# Reading the interface between a minibinder and ribosome hibernation promoting factor

The target, ribosome hibernation promoting factor from Pseudomonadota: MMNIQITGHKISITPSIREYILQKFAKIQRHYSQVIDAHVVLEVNKLINKIEITTHLPKKDLHIEVEHSDMYAAIDIIADKMDRQIIRYKEIHSDSIHSGKSLV

The starting minibinder, 80 residues long: SSEELKRKAKEIYEELERELKENGEELSEEQIKAIRKFLEKIRILLEAEDADAVKPYYGNAEFTQQVILKSIREDREANQ

This is the structural model for those sequences.
């Protein structure tokens, strides 16, 4: 389960953009079934959109930032980056008796 | 609903088109370019036959309007 807090810094978080963020991050739960708490911050400065995500996993803290001229594009990019980092986290911290560091 | 999203998109289009026509001399080149690019995207969405298929694009329009209007408002406040 992914618990996402979404904050807008001097900009409104509409129901539509909240739904889009939640939808894009939902795919991560298809690959990682444990609870994830994340804080997403949206910010805009002079027509530049910034999105950042901070999450605290049991053995690692993740922080990712993306800037783009289009906020939905930034959301797509950061979700993909987060997903890749979660996949790597799973590979490093697998529950098997023999951790899987030696994939060729 | 599909009709509500299309109505909101039309309101966004008309507001930004009016801003460009009435206050274009006060806007920066970057703001004008952003508005024109945005209006073309919204025009395409308004002509779409199935608004539900393009629902994320209406949400993007709503947010992009906030971005553009915030930029314009902040420039006006800085010049007051």
């Amino acid at each position: 389960m992914m618990n996402i807090q979404i904050t807008g810094h001097k900009i409104s978080i509409t129901p539509s953009i909240r739904e889009y963020i939640l939808q894009k991050f939902a795919k991560i739960q298809r690959h990682y079934s444990q609870v994830i708490d994340a804080h997403v911050v949206l910010e805009v400065n002079k027509l530049i959109n910034k999105i950042e995500i901070t999450t605290h996993l049991p053995k690692k803290d993740l922080h990712i930032e993306v800037e783009h001229s289009d906020m939905y594009a930034a959301i797509d990019i950061i979700a993909d980056k987060m997903d890749r980092q979660i996949i790597r986290y799973k590979e490093i911290h697998s529950d098997s008796i023999h951790s899987g560091k030696s994939l060729v | 609903s599909s009709e509500e999203l299309k109505r909101k998109a039309k309101e966004i289009y008309e507001e930004l088109e009016r801003e460009l026509k009435e206050n274009g001399e006060e806007l920066s080149e970057e703001q004008i370019k952003a508005i024109r690019k945005f209006l073309e995207k919204i025009r395409i969405l308004l002509e779409a036959e199935d608004a539900d298929a393009v629902k994320p694009y209406y949400g993007n329009a709503e947010f992009t309007q906030q971005v553009i209007l915030k930029s314009i408002r902040e420039d006006r406040e800085a010049n007051q």

The site brings together a target loop carrying K10, I11, S12 and T14, the helix that follows it, the region around V44 and L47, and D70, M71 and Y72 at the start of another helix. The binder lays its third helix across this surface. All structures and binding effects here are computed predictions, not experimental measurements.

Each mutant is built on and compared with the parent sequence, meaning the best design so far. Mutated positions always belong to the binder.

## The third helix and its surroundings

The first mutant changes K to N at both positions 55 and 70. Binder K55 only grazes target E19, while K70 lies against target K10 and hydrogen bonds to the backbone of target V44. The mutant scores below the parent sequence. N55 has no lasting contact, and N70 merely brushes target K10 and I11, so asparagine may be too short to reach that backbone.

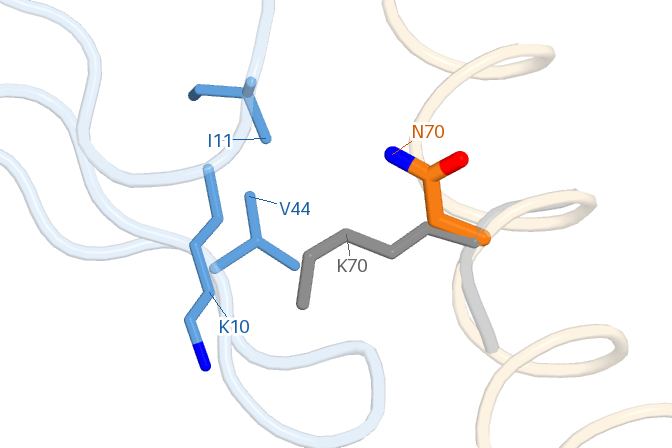
K to N at position 70 beside target K10, I11 and V44, with the old side chain gray, the new one orange and target residues blue. Dashes in these pictures mark polar contacts in a single prediction; some don't hold up in repeat predictions, and the text doesn't count them.

Next come S to T at position 28, in a loop, and Q to K at position 65, on the third helix. Neither original residue steadily touches the target. The pair is predicted to be advantageous and is carried forward. The new residues make no steady contact either, but binder K55 gains a salt bridge with target E19. Any effect is presumably indirect.

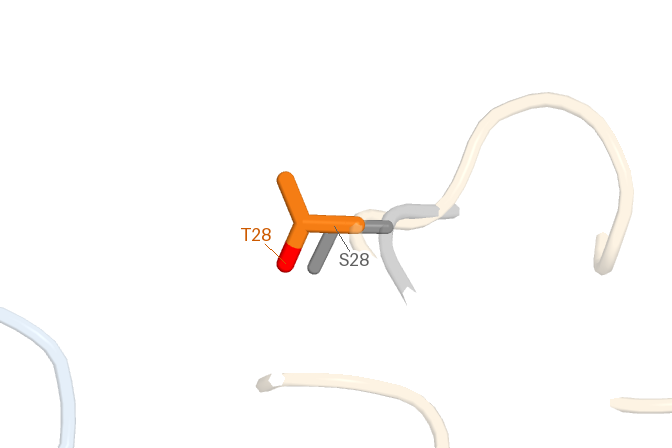
S to T at position 28, with no target residue near enough to draw.

K to N at position 55 is now paired with N to K at position 60. K55 holds the bridge to target E19, while N60 hydrogen bonds to target D70 and rests on target Y72. By the model, this mutant is far less likely to bind. K60 keeps the tyrosine contact, but both polar links vanish, as does a salt bridge from binder K41 to target D70. Leaving these target acids unpartnered probably explains the drop.

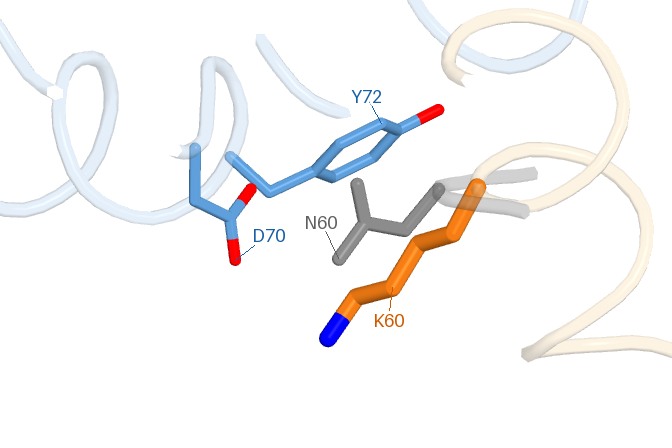
N to K at position 60, with target D70 and Y72.

On the second helix, Q to H at position 31 and A to E at position 34 replace residues that just reach target L47. The result scores far below the parent sequence. H31 loses contact, while E34 presses against the leucine, perhaps a poor setting for a carboxylate. The backbone of binder P56 gains a hydrogen bond to target Y72, but binder K55 and E62 let go of target E19 and T14.

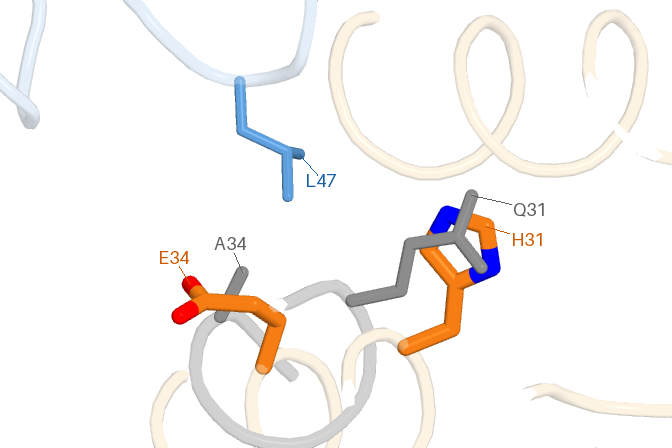
A to E at position 34 and Q to H at position 31, near target L47.

Another mutant combines P to V at position 56 with A to E at position 78. The proline skims target Y20 and Y72, and the alanine has no steady partner. This design scores above the parent sequence and replaces it. V56 packs against both tyrosines, while E78 stays unengaged. Valine offers the rings a branched nonpolar surface and restores a backbone NH, making it the likelier contributor, though neither mutation is tested alone.

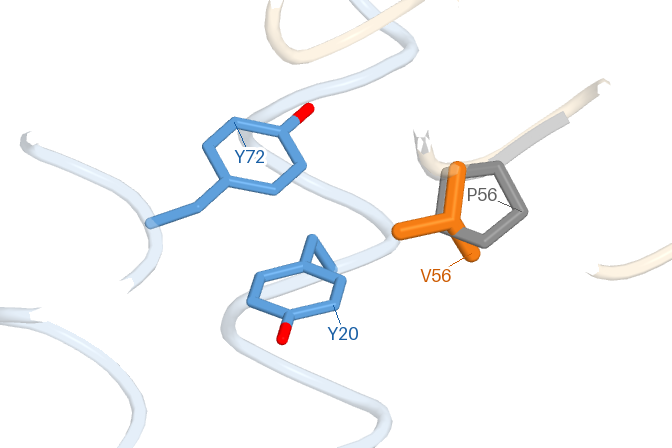
P to V at position 56, with target Y20 and Y72.

## Along the target's S12 loop

E to Q at position 62 comes with Q to D at position 66. E62 lies on target T14, and Q66 packs against target I11 and S12, hydrogen bonding to the serine's backbone. The combination is predicted to be damaging. Q62 only brushes target S16, D66 disengages, and binder G59 and K70 lose their hydrogen bonds to target Y72 and V44. Aspartate is shorter than glutamine and has no side-chain donor, which may leave it unable to hold the loop.

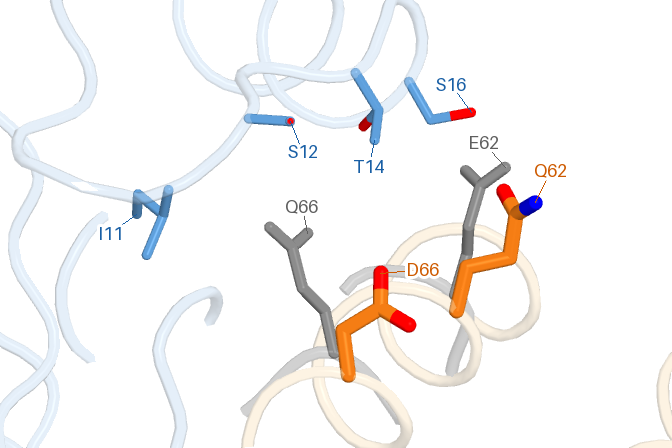
Q to D at position 66 and E to Q at position 62, with target I11, S12, T14 and S16.

Q to D at position 66 recurs alongside V to A at position 56, altering the residues on the target's S12 loop and its two tyrosines. This mutant scores far below the parent sequence. D66 again disengages, the same hydrogen bonds disappear, and binder E62 leaves target T14. A56 reaches target Y20 but not Y72. The steeper fall suggests that valine's bulk matters, although the two mutants also differ at position 62.

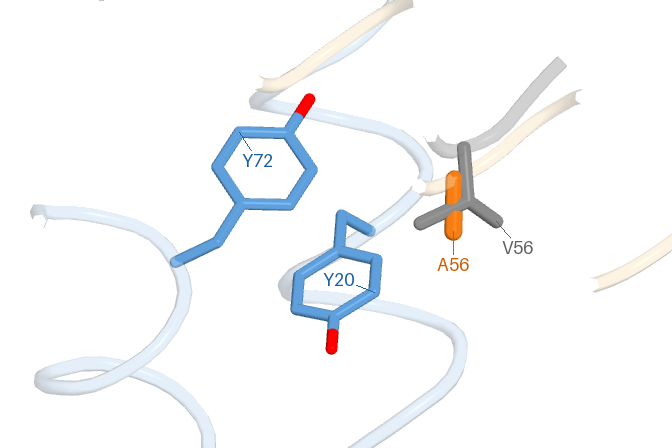
V to A at position 56, with target Y20 and Y72.

## Around target D70, V44 and L47

K to E at position 41 changes the lysine bridging to target D70, and V to Y at position 67 changes the valine seated on target V44 and L47. Binding is much less likely, by the model. The binder cannot be placed reliably, so there are no new contacts to read. Repulsion between carboxylates and crowding by the tyrosine are both plausible causes.

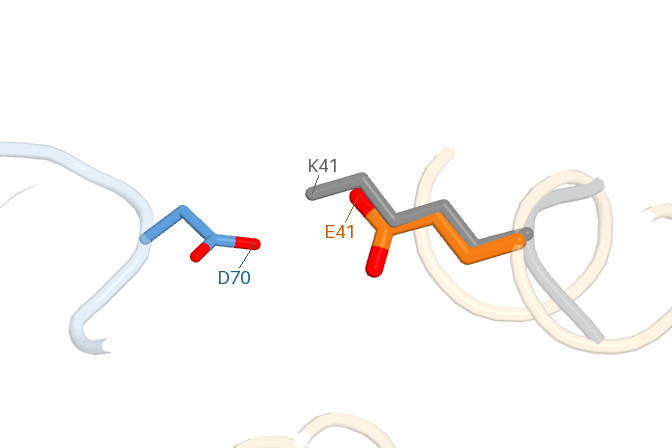
K to E at position 41 near target D70, with the mutant overlaid on the parent sequence's pose.

Next are N to R at position 60, which contacts target D70 and Y72, and I to F at position 68, which lightly touches target L47. Together they are predicted to be very damaging. Yet R60 forms a salt bridge with the aspartate and stays on the tyrosine, and F68 packs against the leucine. The cost may lie elsewhere: binder V56 loses target Y72 and binder F63 loses target V44, as though the larger side chains disturb the helix's seating.

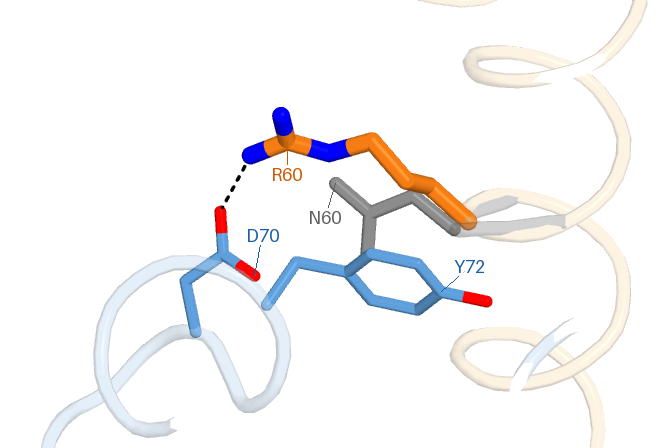
N to R at position 60, with target D70 and Y72.

A to H at position 34 accompanies K to Y at position 70. The alanine grazes target L47, and the lysine meets target K10 and the V44 backbone. The mutant scores below the parent sequence. H34 rests on target L47 and S69, while Y70 keeps target K10 but drops the hydrogen bond. Binder G59 also loses its bond to target Y72, and F63 its contact with target V44, losses that seem to outweigh the added packing.

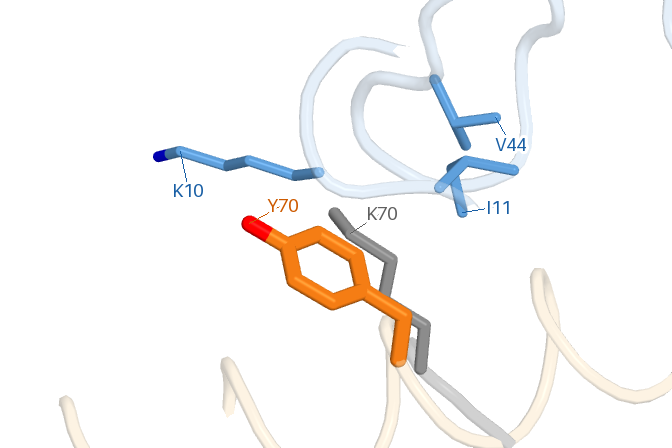
K to Y at position 70, with target K10, I11 and V44.

The same K to Y at position 70 is then joined by V to L at position 67, the residue on target V44 and L47. This pair is far less likely to bind, by the model. L67 keeps both partners, but the binder shifts and Y70 has no lasting contact. Binder G59, E62 and Q66 lose links to target Y72, T14 and I11, respectively. Leucine's extra bulk may push the helix out of position.

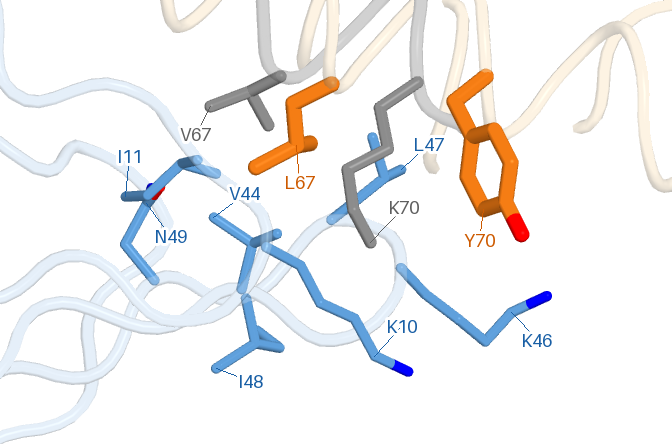
V to L at position 67 and K to Y at position 70, with target residues including K10, V44 and L47.

A to G at position 34 and V to W at position 67 alter the light touch on target L47 and the packing on target V44 and L47. The predicted damage is large, and no dependable arrangement of the complex emerges. Tryptophan probably overfills the valine's space, and glycine may also loosen the second helix.

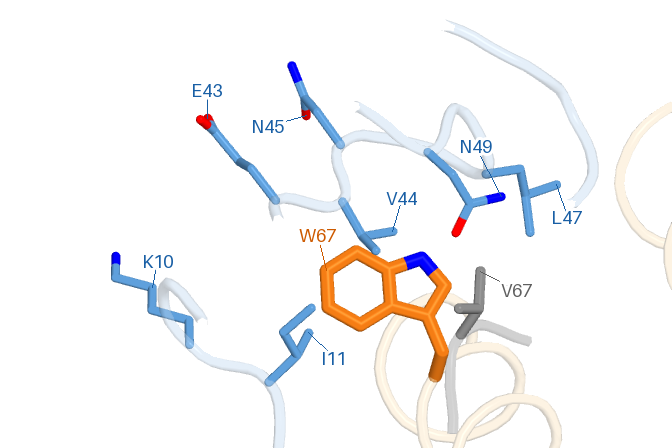
V to W at position 67, overlaid on the parent sequence's pose, with target residues including I11, V44, L47 and N49.

K to E at position 41 returns with E to I at position 62, changing the partners of target D70 and T14. The mutant scores far below the parent sequence. E41 makes no steady contact, I62 scarcely reaches the threonine, and binder G59 loses its bond to target Y72. The missing salt bridge is a likely cause, though its share cannot be separated.

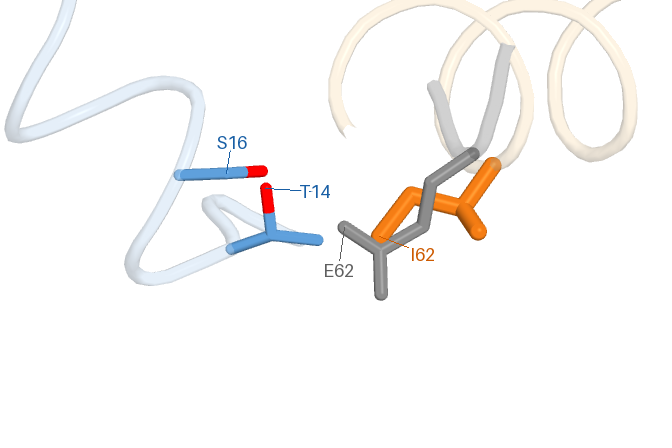
E to I at position 62, with target T14 and S16.

## The periphery and the target's T14 edge

F to A at position 38 and Y to L at position 57 replace two aromatics that have no steady target contact. The mutant is more likely to bind, by the model, and becomes the parent sequence. Neither new residue engages the target, but binder Q66 gains a further hydrogen bond to target S12. The binder's helices may settle differently, although the contacts do not show how.

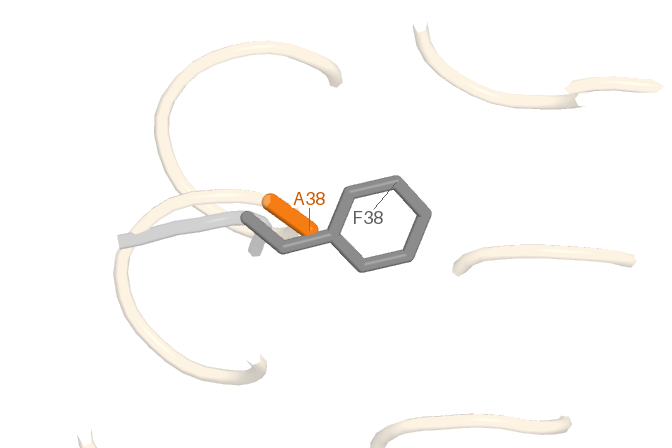
F to A at position 38, with no target residue near enough to draw.

K to I at position 41 and E to K at position 62 revisit the bridge to target D70 and the contact with target T14. They are predicted to be strongly damaging. Neither replacement finds a partner, and binder Q66 loses target I11 and its added bond to S12. Isoleucine is uncharged, so removing the bridge may be costly even without repulsion, though K62 could also be responsible.

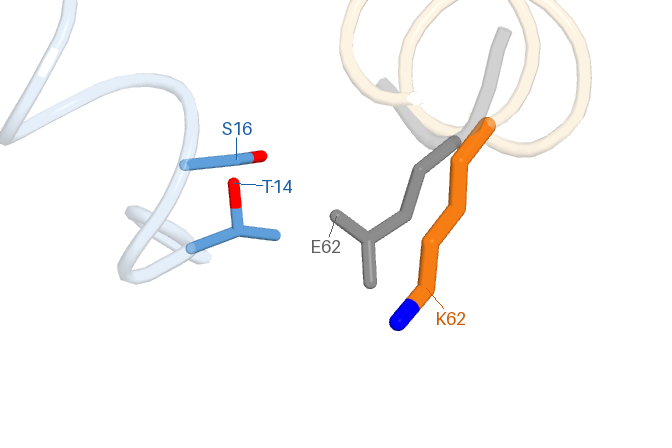
E to K at position 62, with target T14 and S16.

## The center, at target M71 and Y72

A to I at position 34, at the fringe of target L47, comes with F to L at position 63, whose ring sits among target I11, I17, V44 and M71. This design scores far below the parent sequence. L63 retains only the methionine. Binder I34 and E30 now lean on target L47 while binder V67 leaves it, and Q66 loosens from the S12 loop. Peripheral packing apparently cannot compensate for an underfilled hydrophobic center.

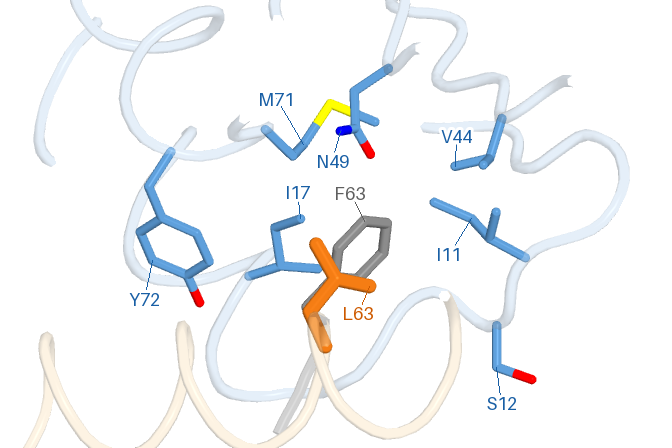
F to L at position 63, with target residues including I11, I17, V44 and M71.

G to A at position 59 is paired with N to L at position 60. The glycine backbone hydrogen bonds to target Y72, and the asparagine contacts target D70 and Y72. By the model, binding is far less likely. A59 meets target S16 and L60 stays on the tyrosine, but both hydrogen bonds are gone. Binder K55, V56 and Q66 also lose interactions, despite a new salt bridge from binder E78 to target K46. This stretch seems to need a close, polar fit.

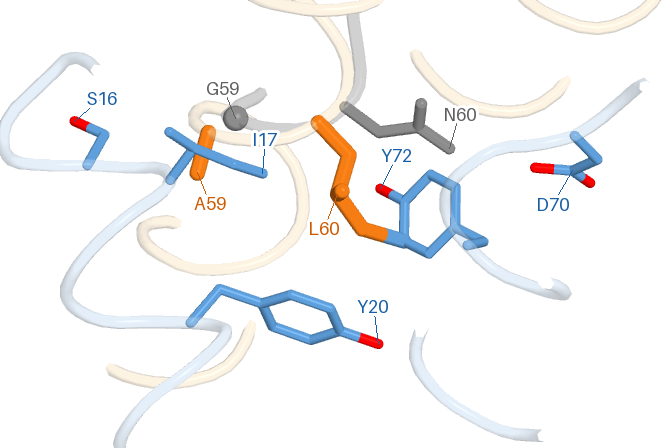
N to L at position 60 and G to A at position 59, with target S16, I17, Y20, D70 and Y72.

N to M at position 60 and F to L at position 63 change the partner of target D70 and the central ring. The mutant scores far below the parent sequence. M60 touches only target Y72, while L63 reaches target I11, I17, M71 and Y72 but misses V44. Binder E78 again bridges to target K46, and Q66 loses its added bond to target S12. Methionine cannot replace the amide's hydrogen bond, and leucine probably fills the center less well.

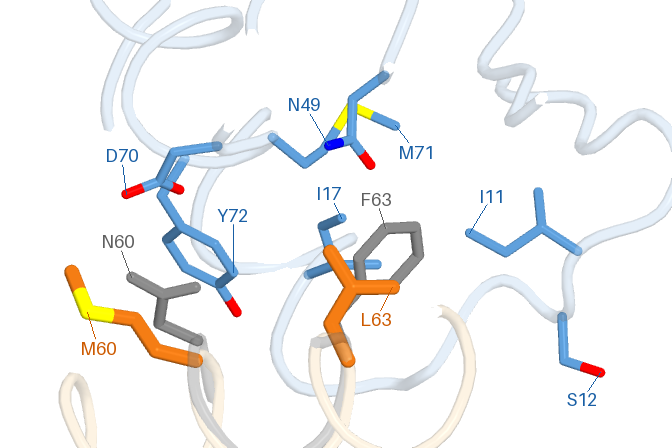
F to L at position 63 and N to M at position 60, with target residues including I11, I17, D70, M71 and Y72.

## The whole interface

The best design is: SSEELKRKAKEIYEELERELKENGEELTEEQIKAIRKALEKIRILLEAEDADAVKVLYGNAEFTKQVILKSIREDREENQ

It scores far above the starting design, with a confidently predicted interface, and carries T28, A38, V56, L57, K65 and E78. Of these, only V56 steadily touches the target.

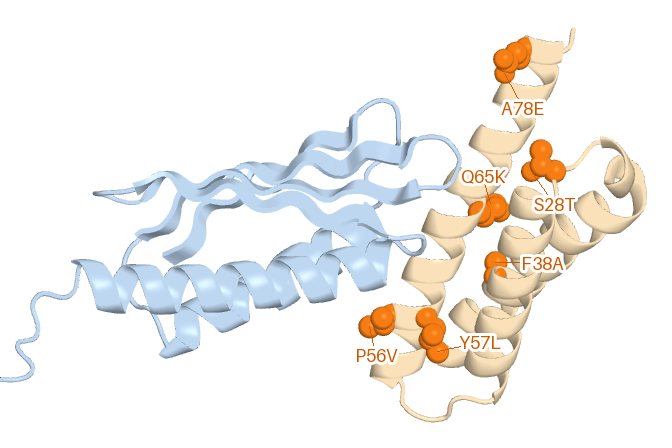
The final complex, with the target pale blue, the binder pale orange and side chains that differ from the start as orange spheres.

The predictions favor a helix with an aromatic at position 63 among target I11, I17, V44 and M71. Compact nonpolar residues flank it: valine at 56 on target Y20 and Y72, and valine at 67 on target V44 and L47. Glycine at 59 allows a backbone bond to target Y72, asparagine at 60 bonds to target D70, and glutamine at 66 holds target S12. At the edges, lysines at 41 and 55 pair with target D70 and E19, while binder E62, K70 and S71 rest on target T14, K10 and L47.

Because the mutations come in pairs, each preference remains an inference. Taken together, the predictions argue against enlarging positions 60 or 67, shrinking 56, 63 or 66, or removing the interface lysines. They also disfavor extra packing on target L47 when it comes at the expense of existing contacts.